Target, a bacterial HPr domain-containing protein: MKVTIRNRLGLHARAAGKLRNLAEQFQSQITVVSGHTTVNAKSVLGLMALEASQGTQLMLRAEGPDSEQALQALADLIEQRFGESE

Starting binder, a nanobody (VHH): QVQLQESGGGLVQPGGSLRLSCAASGFALSDYGMSWVRQAPGEGREWVSSIIEELDFSFYAKSVKGRFTIARDNVKNTLYLLMDSLKSDDTAVYYCAKSTPKYAFQYDSWGQGTQVTVSS

Backbone model:
């Protein structure tokens, strides 16, 4: 599933923490791809290593019993700017 | 003892609106993820929407996004589903479900359901 970073600060520490906390709610293995880099969505350090700024397109991938719900939830969090006003 | 009791279902015309309620007892809604799940006749259960207390964040199935709103009232310990622009495909029994502490899509408690019928 393709998503675009919408918040001004991008995937900074707080946003990465929210994404990881949400990913932890699911049993599925979840990965985030940016260009040639693939990281575990359940790792804050991994997510921050993407250095994804506003406008960066990411690919979300999930495998497991709740994979479709996990992808939709993560996409919604990103679409909502991680709850940030900008 | 954990109990969930749904209400507010009924017969409505296409394009209509309903508000479902789920009264919870035996636990605080603020402590757990909560979901609405529906089951149409002859079908499996389909996830509709969830709210995760830690994030104060709501998620929706693609089929209902933009039409349904999940909400909670922690004082009344009640979960709601506000349904707008109802379609015949929304006809189902709607269940309220409590997540386990660990995973949002593992449910450890269910209500008995409330019937929603969308028909002209």
């Amino acid at each position: 599933m393709k998503v675009t970073i919408r918040n001004r600060l991008g995937l900074h520490a707080r946003a990465a923490g929210k994404l990881r906390n949400l990913a932890e709610q699911f049993q599925s293995q979840i990965t985030v791809v940016s260009g040639h880099t693939t990281v575990n969505a359940k790792s804050v350090l991994g997510l921050m290593a993407l250095e994804a700024s506003q406008g960066t397109q990411l690919m979300l991938r999930a495998e497991g019993p709740d994979s479709e719900q996990a992808l939709q939830a993560l996409a919604d969090l990103i679409e909502q700017r991680f709850g940030e006003s900008e | 003892q954990v109990q969930l009791q749904e209400s507010g279902g009924g017969l409505v015309q296409p394009g209509g609106s309903l508000r479902l309620s789920c009264a919870a007892s035996g636990f605080a809604l603020s402590d757990y993820g909560m979901s609405w799940v529906r089951q149409a006749p002859g079908e499996g259960r389909e996830w509709v929407s969830s709210i995760i207390e830690e994030l104060d964040f709501s998620f929706y199935a693609k089929s209902v996004k933009g039409r349904f709103t999940i909400a909670r009232d922690n004082v009344k310990n009640t979960l709601y589903l506000l349904m707008d622009s109802l379609k015949s495909d929304d006809t189902a029994v709607y269940y309220c479900a409590k997540s386990t502490p660990k995973y949002a899509f593992q449910y450890d408690s269910w209500g008995q359901g409330t019937q929603v019928t969308v028909s002209s």

The site is a mostly helical face of the target, formed by the stretches Asn21 to Gln27 and Pro65 to Gln80. Residues are numbered sequentially along each chain, not by an antibody scheme. All structures and changes in binding described here come from computation, not measurement.

In the starting binder's CDR2, Ile52, Leu55, Phe57 and Phe59 lie across the target's Leu22, Ala73, Leu77 and their polar neighbours. In CDR3, Tyr103 and Phe105 meet target Phe26, while Ala104 makes a backbone-to-backbone hydrogen bond with target Gln25. From the framework, Trp47 rests on target Gln69, and Lys65 forms salt bridges with target Asp76 and Glu79. Each variant is made from and compared with the baseline, the best design so far.

## Variant 1: L55I/F57E

Binder Leu55 lies against target Asn21 and Leu22, and binder Phe57 against target Leu22, Asp76 and Leu77. Swap in L55I/F57E and the nanobody is predicted to end up a far weaker binder.

The model cannot place it reliably, so its new contacts are unknown. A carboxylate would plausibly sit badly between leucines and an aspartate, but the branching of isoleucine may also contribute.

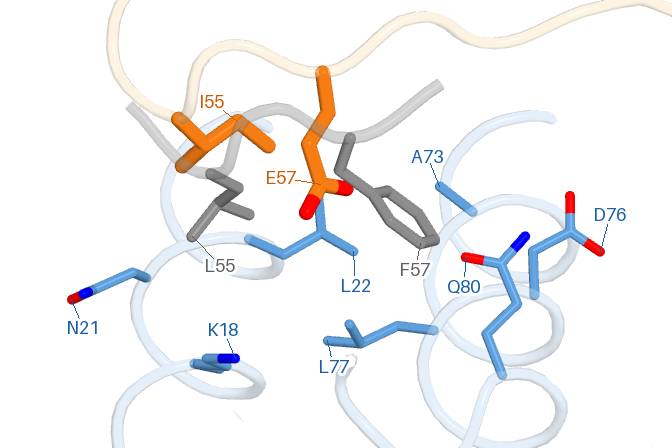
Binder mutations L55I/F57E near target Asn21, Leu22, Asp76 and Leu77, with old side chains gray, new ones orange and target residues blue. The close-ups each come from a single predicted structure, whose polar contacts are dashed; the text counts only contacts that most of the models share.

## Variant 2: I52Q/F57M

Binder Ile52, which touches target Gln25, becomes glutamine, and the Phe57 ring over the target's leucines becomes methionine. For this variant, we'd expect binding to be weaker than the baseline's.

No dependable bound structure emerges. Methionine is hydrophobic but flexible and may be a poor stand-in for a flat ring, although its effect cannot be separated from that of I52Q.

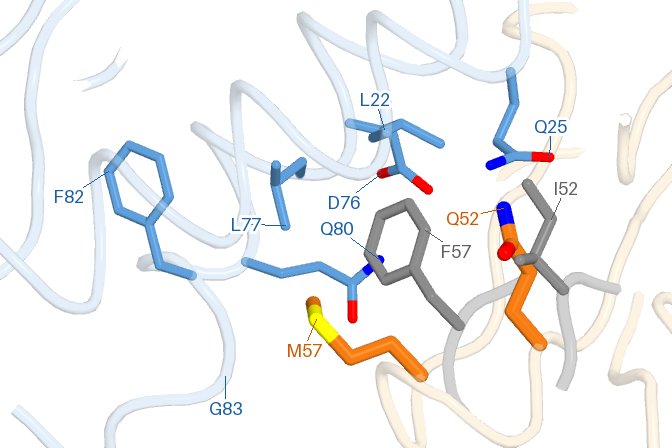
Binder mutations I52Q/F57M with target Leu22, Gln25, Asp76 and Leu77.

## Variant 3: I52N

Here binder Ile52 changes alone, placing a small amide beside target Gln25. It would seem that I52N leaves predicted affinity about where it was.

Asn52 hydrogen-bonds to the glutamine that isoleucine leaned on, and the bond may roughly repay the lost packing. The mutation is not carried forward.

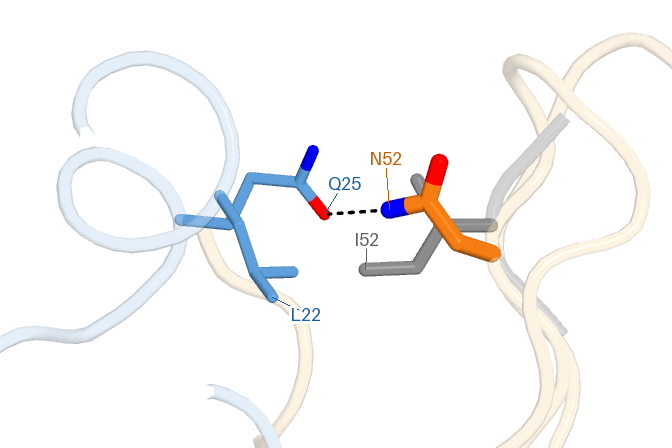
Binder mutation I52N with target Leu22 and Gln25.

## Variant 4: E54T

Glu54, in the binder's CDR2, only grazes target Gln25. E54T yields a binder expected to grip the target about as firmly as the baseline does.

Thr54 makes no lasting contact, while neighbouring Leu55 now reaches target Gln25. The glutamate's charge and length appear to matter little, and the baseline stands.

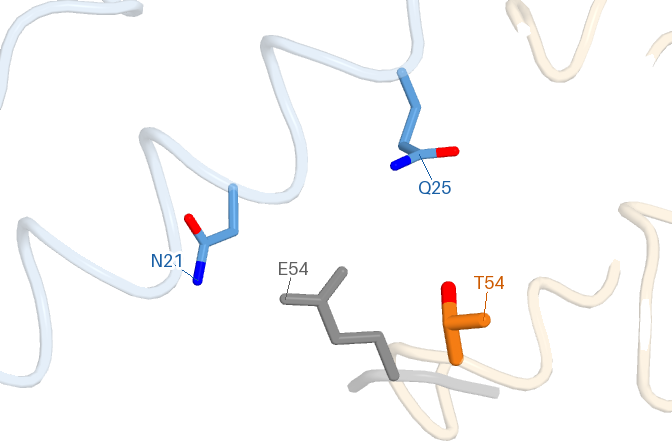
Binder mutation E54T with target Asn21 and Gln25.

## Variant 5: F57Q

Glutamine replaces binder Phe57, the ring on target Leu22, Asp76 and Leu77. What F57Q does to modelled binding is reduce it.

The complex is too uncertain to read contacts from, but this time the loss belongs to position 57 alone. A polar amide probably cannot cover the target's leucines as a phenyl ring does.

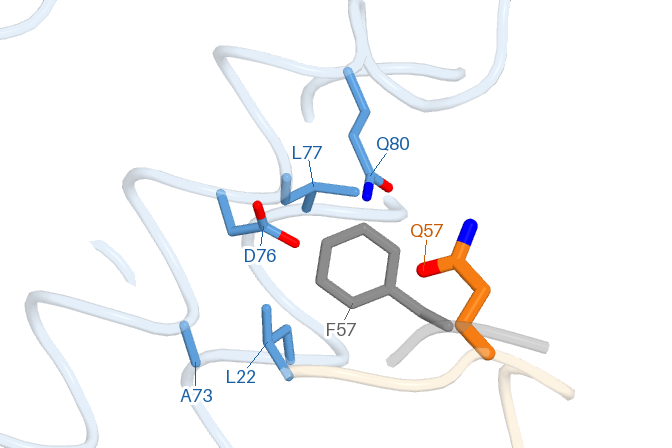
Binder mutation F57Q with target Leu22, Ala73, Asp76, Leu77 and Gln80.

## Variant 6: S58N/F105D

Binder Ser58 brushes target Gln80, while Phe105 in CDR3 lies on target Phe26, Asp66 and Gln69. Variant S58N/F105D is predicted to be roughly affinity-preserving, and it is not kept.

Asn58 lightly touches target Asp76 and Gln80, and Asp105 sits against the like charge of target Asp66. Elsewhere, binder Glu54 gains a hydrogen bond to target Gln25, Phe59 reaches target Gln69, and the Tyr60 backbone bonds to target Asp76. These gains may offset the repulsion, or the ring at 105 may contribute little to begin with.

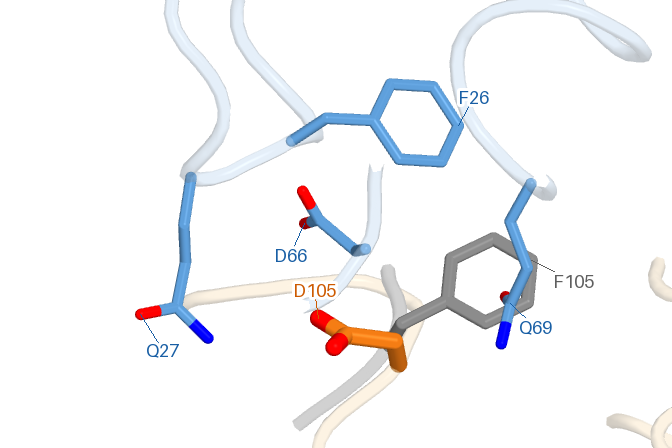
Binder mutation F105D with target Phe26, Gln27, Asp66 and Gln69.

## Variant 7: F59G

Binder Phe59 rests on Ala73 in a target helix. Swap in F59G, removing the side chain, and the computed result is a weaker binder.

Gly59 hardly reaches target Asp76, and binder Phe57 loses its packing on that residue, though binder Ala104 gains packing on target Gln25. The likely cost is an empty space over the target's small alanine, where a bulky group fits.

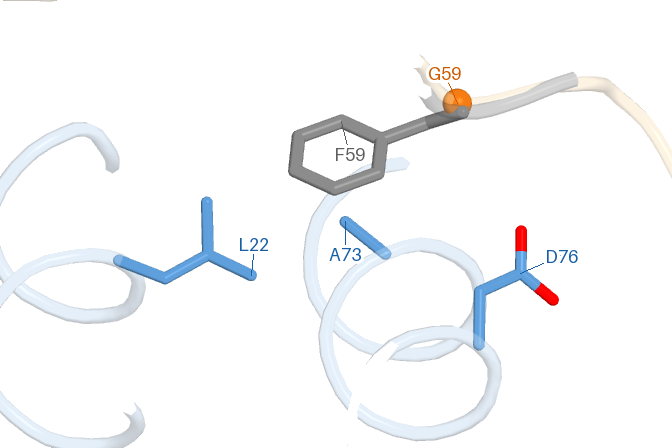
Binder mutation F59G with target Leu22, Ala73 and Asp76.

## Variant 8: F57H

A smaller, more polar ring replaces binder Phe57 over target Leu22, Asp76 and Leu77. For the F57H variant, we'd expect weaker binding than the baseline's.

His57 hydrogen-bonds to target Gln80 instead of covering the leucines, and binder Ile52 loses contact with target Gln25. Together with F57Q, this suggests that the position needs hydrophobic surface and that aromaticity alone is insufficient.

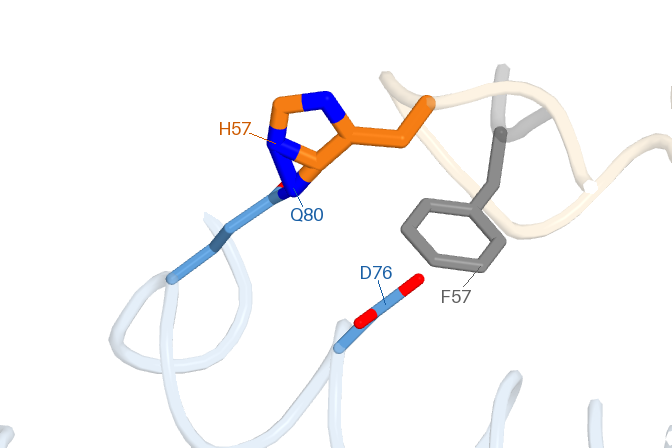
Binder mutation F57H with target Asp76 and Gln80, the old binder overlaid on the new pose.

## Variant 9: G33A

Gly33, in the binder's CDR1, has no consistent contact with the target. It would seem that G33A leaves predicted affinity higher, and this variant becomes the baseline.

Ala33 also stays clear of the target, so direct contact does not explain the gain. Binder Leu55 adds packing on target Gln25, but it also does so in E54T without benefit. The methyl group may restrict the backbone or support neighbouring loops from within.

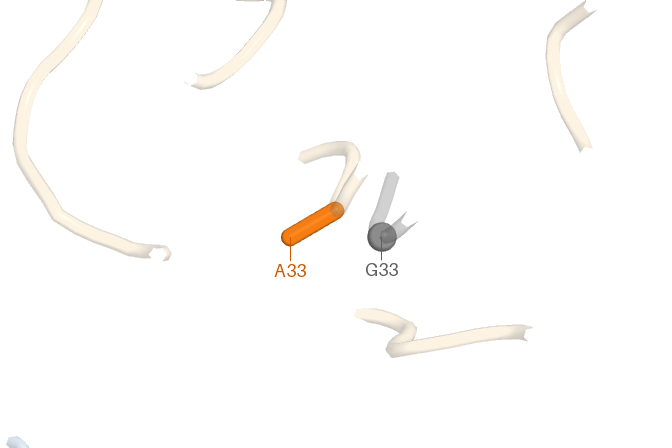
Binder mutation G33A, with no target residue near enough to be drawn.

## Variant 10: E54N/F59K

In the new baseline, binder Glu54 skims target Gln25, and Phe59 contacts target Phe26, Ala73 and Asp76. E54N/F59K yields a binder predicted to grip the target far less firmly.

There is no trustworthy pose to inspect. Since position 54 tolerates threonine, suspicion falls on putting a charged lysine where a ring covered largely nonpolar surface, but neither mutation is tested alone.

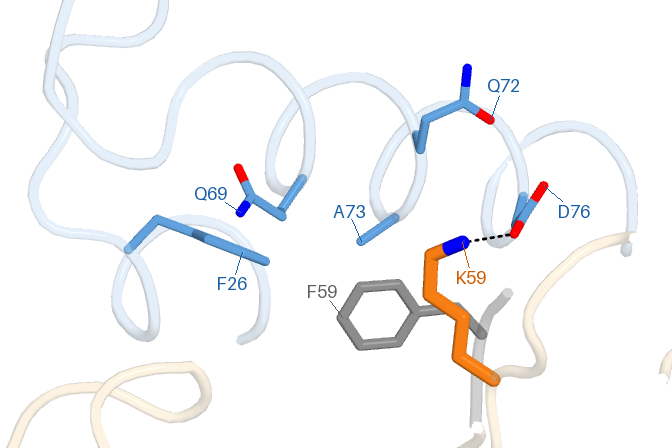
Binder mutation F59K with target Phe26, Gln69, Gln72, Ala73 and Asp76.

## Variant 11: L55H

Binder Leu55 nestles against target Asn21, Leu22 and Gln25. What L55H does to computed binding, relative to the baseline, is reduce it.

His55 holds no steady contact with the target. Leucine's aliphatic tip presumably fits this helix surface in a way that a flat, polar imidazole cannot.

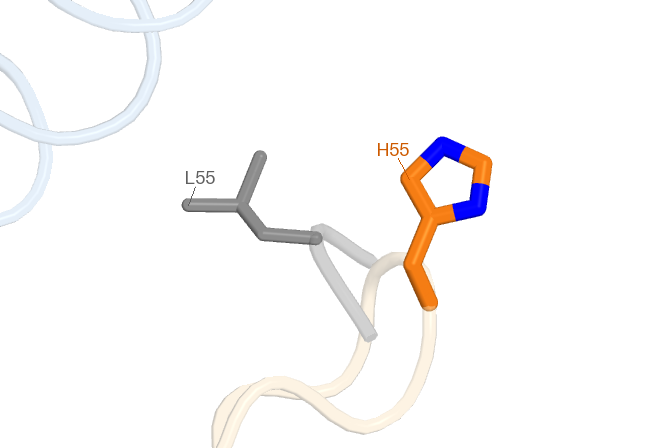
Binder mutation L55H, the old binder overlaid on the new pose, with no target residue near enough to be drawn.

## Variant 12: L55H/F59Y

Histidine again replaces binder Leu55 by target Asn21, Leu22 and Gln25, while binder Phe59, on target Phe26, Ala73 and Asp76, gains a hydroxyl. Variant L55H/F59Y is modelled as strongly affinity-lowering.

No clear binding position is found. The drop exceeds that of L55H alone, so the hydroxyl may add a cost when CDR2 has already lost part of its hold.

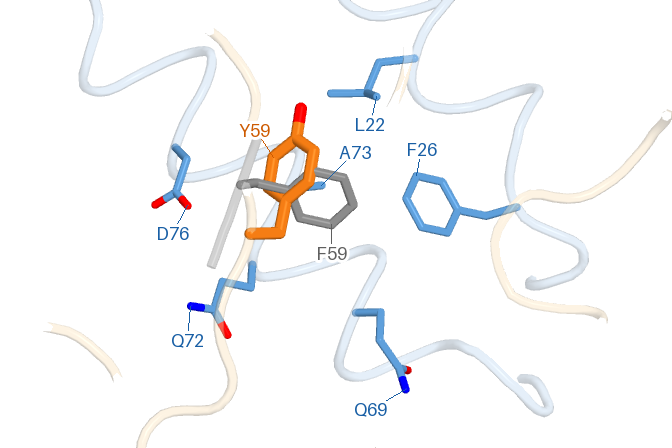
Binder mutation F59Y with target Leu22, Phe26, Gln69, Ala73 and Asp76.

## Variant 13: Y103A/F105G

Two rings leave the binder's CDR3: Tyr103, on target Phe26 and Gln27, and Phe105, on target Phe26, Asp66 and Gln69. Swap in Y103A/F105G and the design ends up a stronger predicted binder. Both mutations join G33A in the baseline.

Ala103 makes a backbone-to-backbone hydrogen bond with target Gln25, and Gly105 only grazes the old ring's partners. Binder Ala104 now packs against target Phe26, Gln106 reaches target Pro65, and Glu54 hydrogen-bonds to target Gln25. The slimmer loop may settle closer, though this variant cannot say which mutation helps.

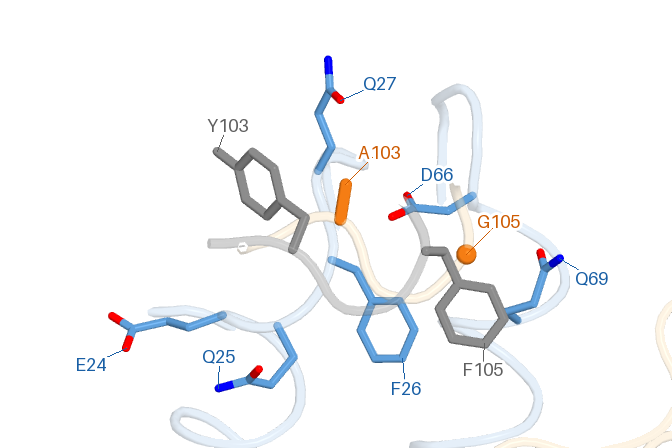
Binder mutations Y103A/F105G with target Gln25, Phe26, Gln27, Asp66 and Gln69.

## Variant 14: A103Y

Binder Ala103, bonded through its backbone to target Gln25, returns to tyrosine. For the A103Y variant, we'd expect binding to be far stronger than the baseline's, and it is carried forward.

Tyr103 again covers target Phe26 and Gln27, apparently outweighing the loss of binder Glu54's bond to target Gln25 and Ala104's packing on target Phe26. This design differs from variant 9 only by F105G, which isolates that mutation as beneficial. Glycine may relieve crowding or allow a better backbone shape, without the charge that aspartate brought next to target Asp66.

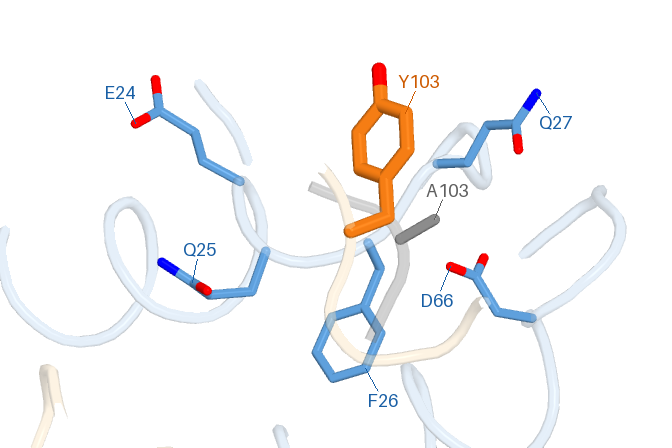
Binder mutation A103Y with target Glu24, Gln25, Phe26, Gln27 and Asp66.

## Variant 15: F59Y

Binder Phe59 now touches target Phe26, Gln69, Ala73 and Asp76. It would seem that F59Y leaves modelled affinity essentially unchanged, so the baseline keeps phenylalanine.

Tyr59 retains the same partners, although binder Trp47 loses contact with target Glu68. The shared ring probably does the work. Any penalty from the hydroxyl in variant 12 therefore seems to depend on the surrounding sequence.

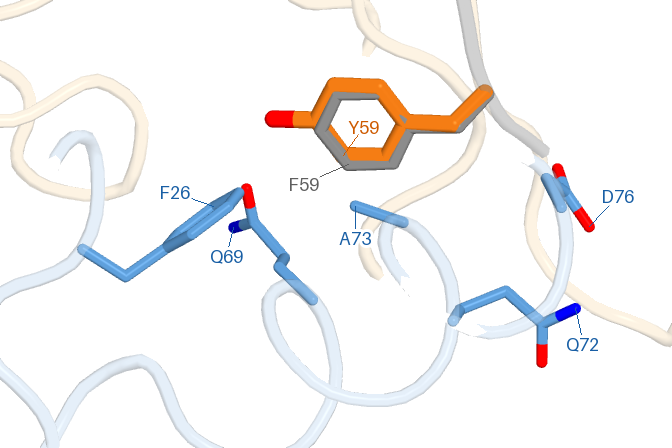
Binder mutation F59Y with target Phe26, Gln69, Gln72, Ala73 and Asp76.

## Variant 16: I52S

Binder Ile52 still leans on target Gln25. I52S yields a binder expected to grip the target far less firmly than the baseline.

Ser52 hydrogen-bonds to that glutamine, and binder Phe57 gains contact with target Gln80. Asparagine bonded to the same residue without harm, so the contacts do not explain the drop. Serine may be too small to fill the space, though the two mutations are tested on different baselines.

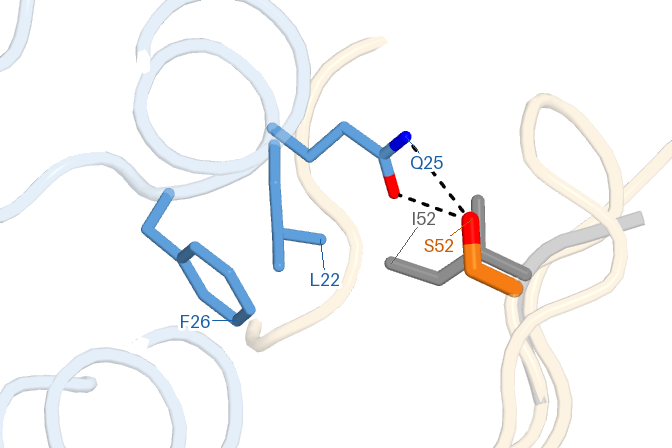
Binder mutation I52S with target Leu22, Gln25 and Phe26.

## Variant 17: F59V

Valine replaces binder Phe59, which spans target Phe26, Gln69, Ala73 and Asp76. What F59V does to predicted binding is reduce it, and the baseline stays.

Val59 touches only target Gln72 and Ala73. The binder's Tyr60 backbone loses its hydrogen bond to target Asp76, while Glu54 gains one to target Gln25. Valine is hydrophobic but seems too short to bridge the two stretches of the site.

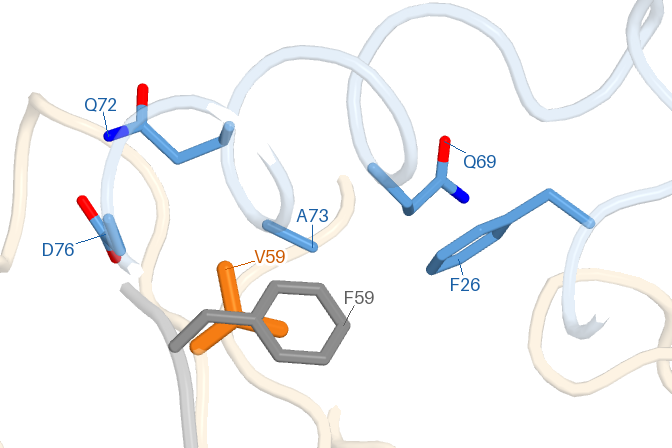
Binder mutation F59V with target Phe26, Gln69, Gln72, Ala73 and Asp76.

## What the target wants

The best design is variant 14, which carries G33A/F105G relative to the start. It is predicted to bind far better than the starting nanobody, and its interface is modelled with confidence.

Final sequence: QVQLQESGGGLVQPGGSLRLSCAASGFALSDYAMSWVRQAPGEGREWVSSIIEELDFSFYAKSVKGRFTIARDNVKNTLYLLMDSLKSDDTAVYYCAKSTPKYAGQYDSWGQGTQVTVSS

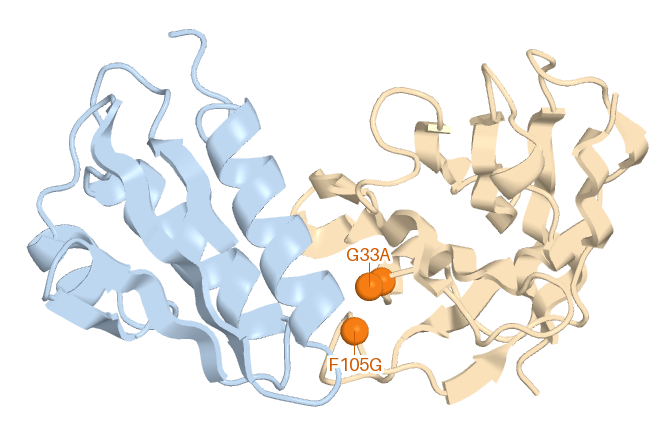
The whole final complex, with the target pale blue, the binder pale orange and side chains that differ from the start as orange spheres.

The predictions favor a hydrophobic CDR2 face on the binder: leucine at 55 against target Asn21, Leu22 and Gln25, phenylalanine at 57 over target Leu22 and Leu77, and phenylalanine or tyrosine at 59 between target Phe26 and Ala73. Position 52 appears to need a medium-sized side chain beside target Gln25, with isoleucine retained and asparagine tolerated in the starting design.

In CDR3 they favor tyrosine at 103 on target Phe26 and Gln27, with glycine at 105. In CDR1 they prefer alanine to glycine at 33. The final model also has hydrogen bonds from binder Tyr60, Ala104 and Tyr107 to target Asp76, Gln25 and Gln69 respectively, salt bridges from binder Lys65 to target Asp76 and Glu79, and packing by binder Trp47 around target Gln69, though no variant tests these positions.

For predicted binding, the changes to avoid in the binder are polar replacements at 55 or 57, small side chains at 52, 59 or 103, a return to phenylalanine at 105, and probably a charge at 57 or 59.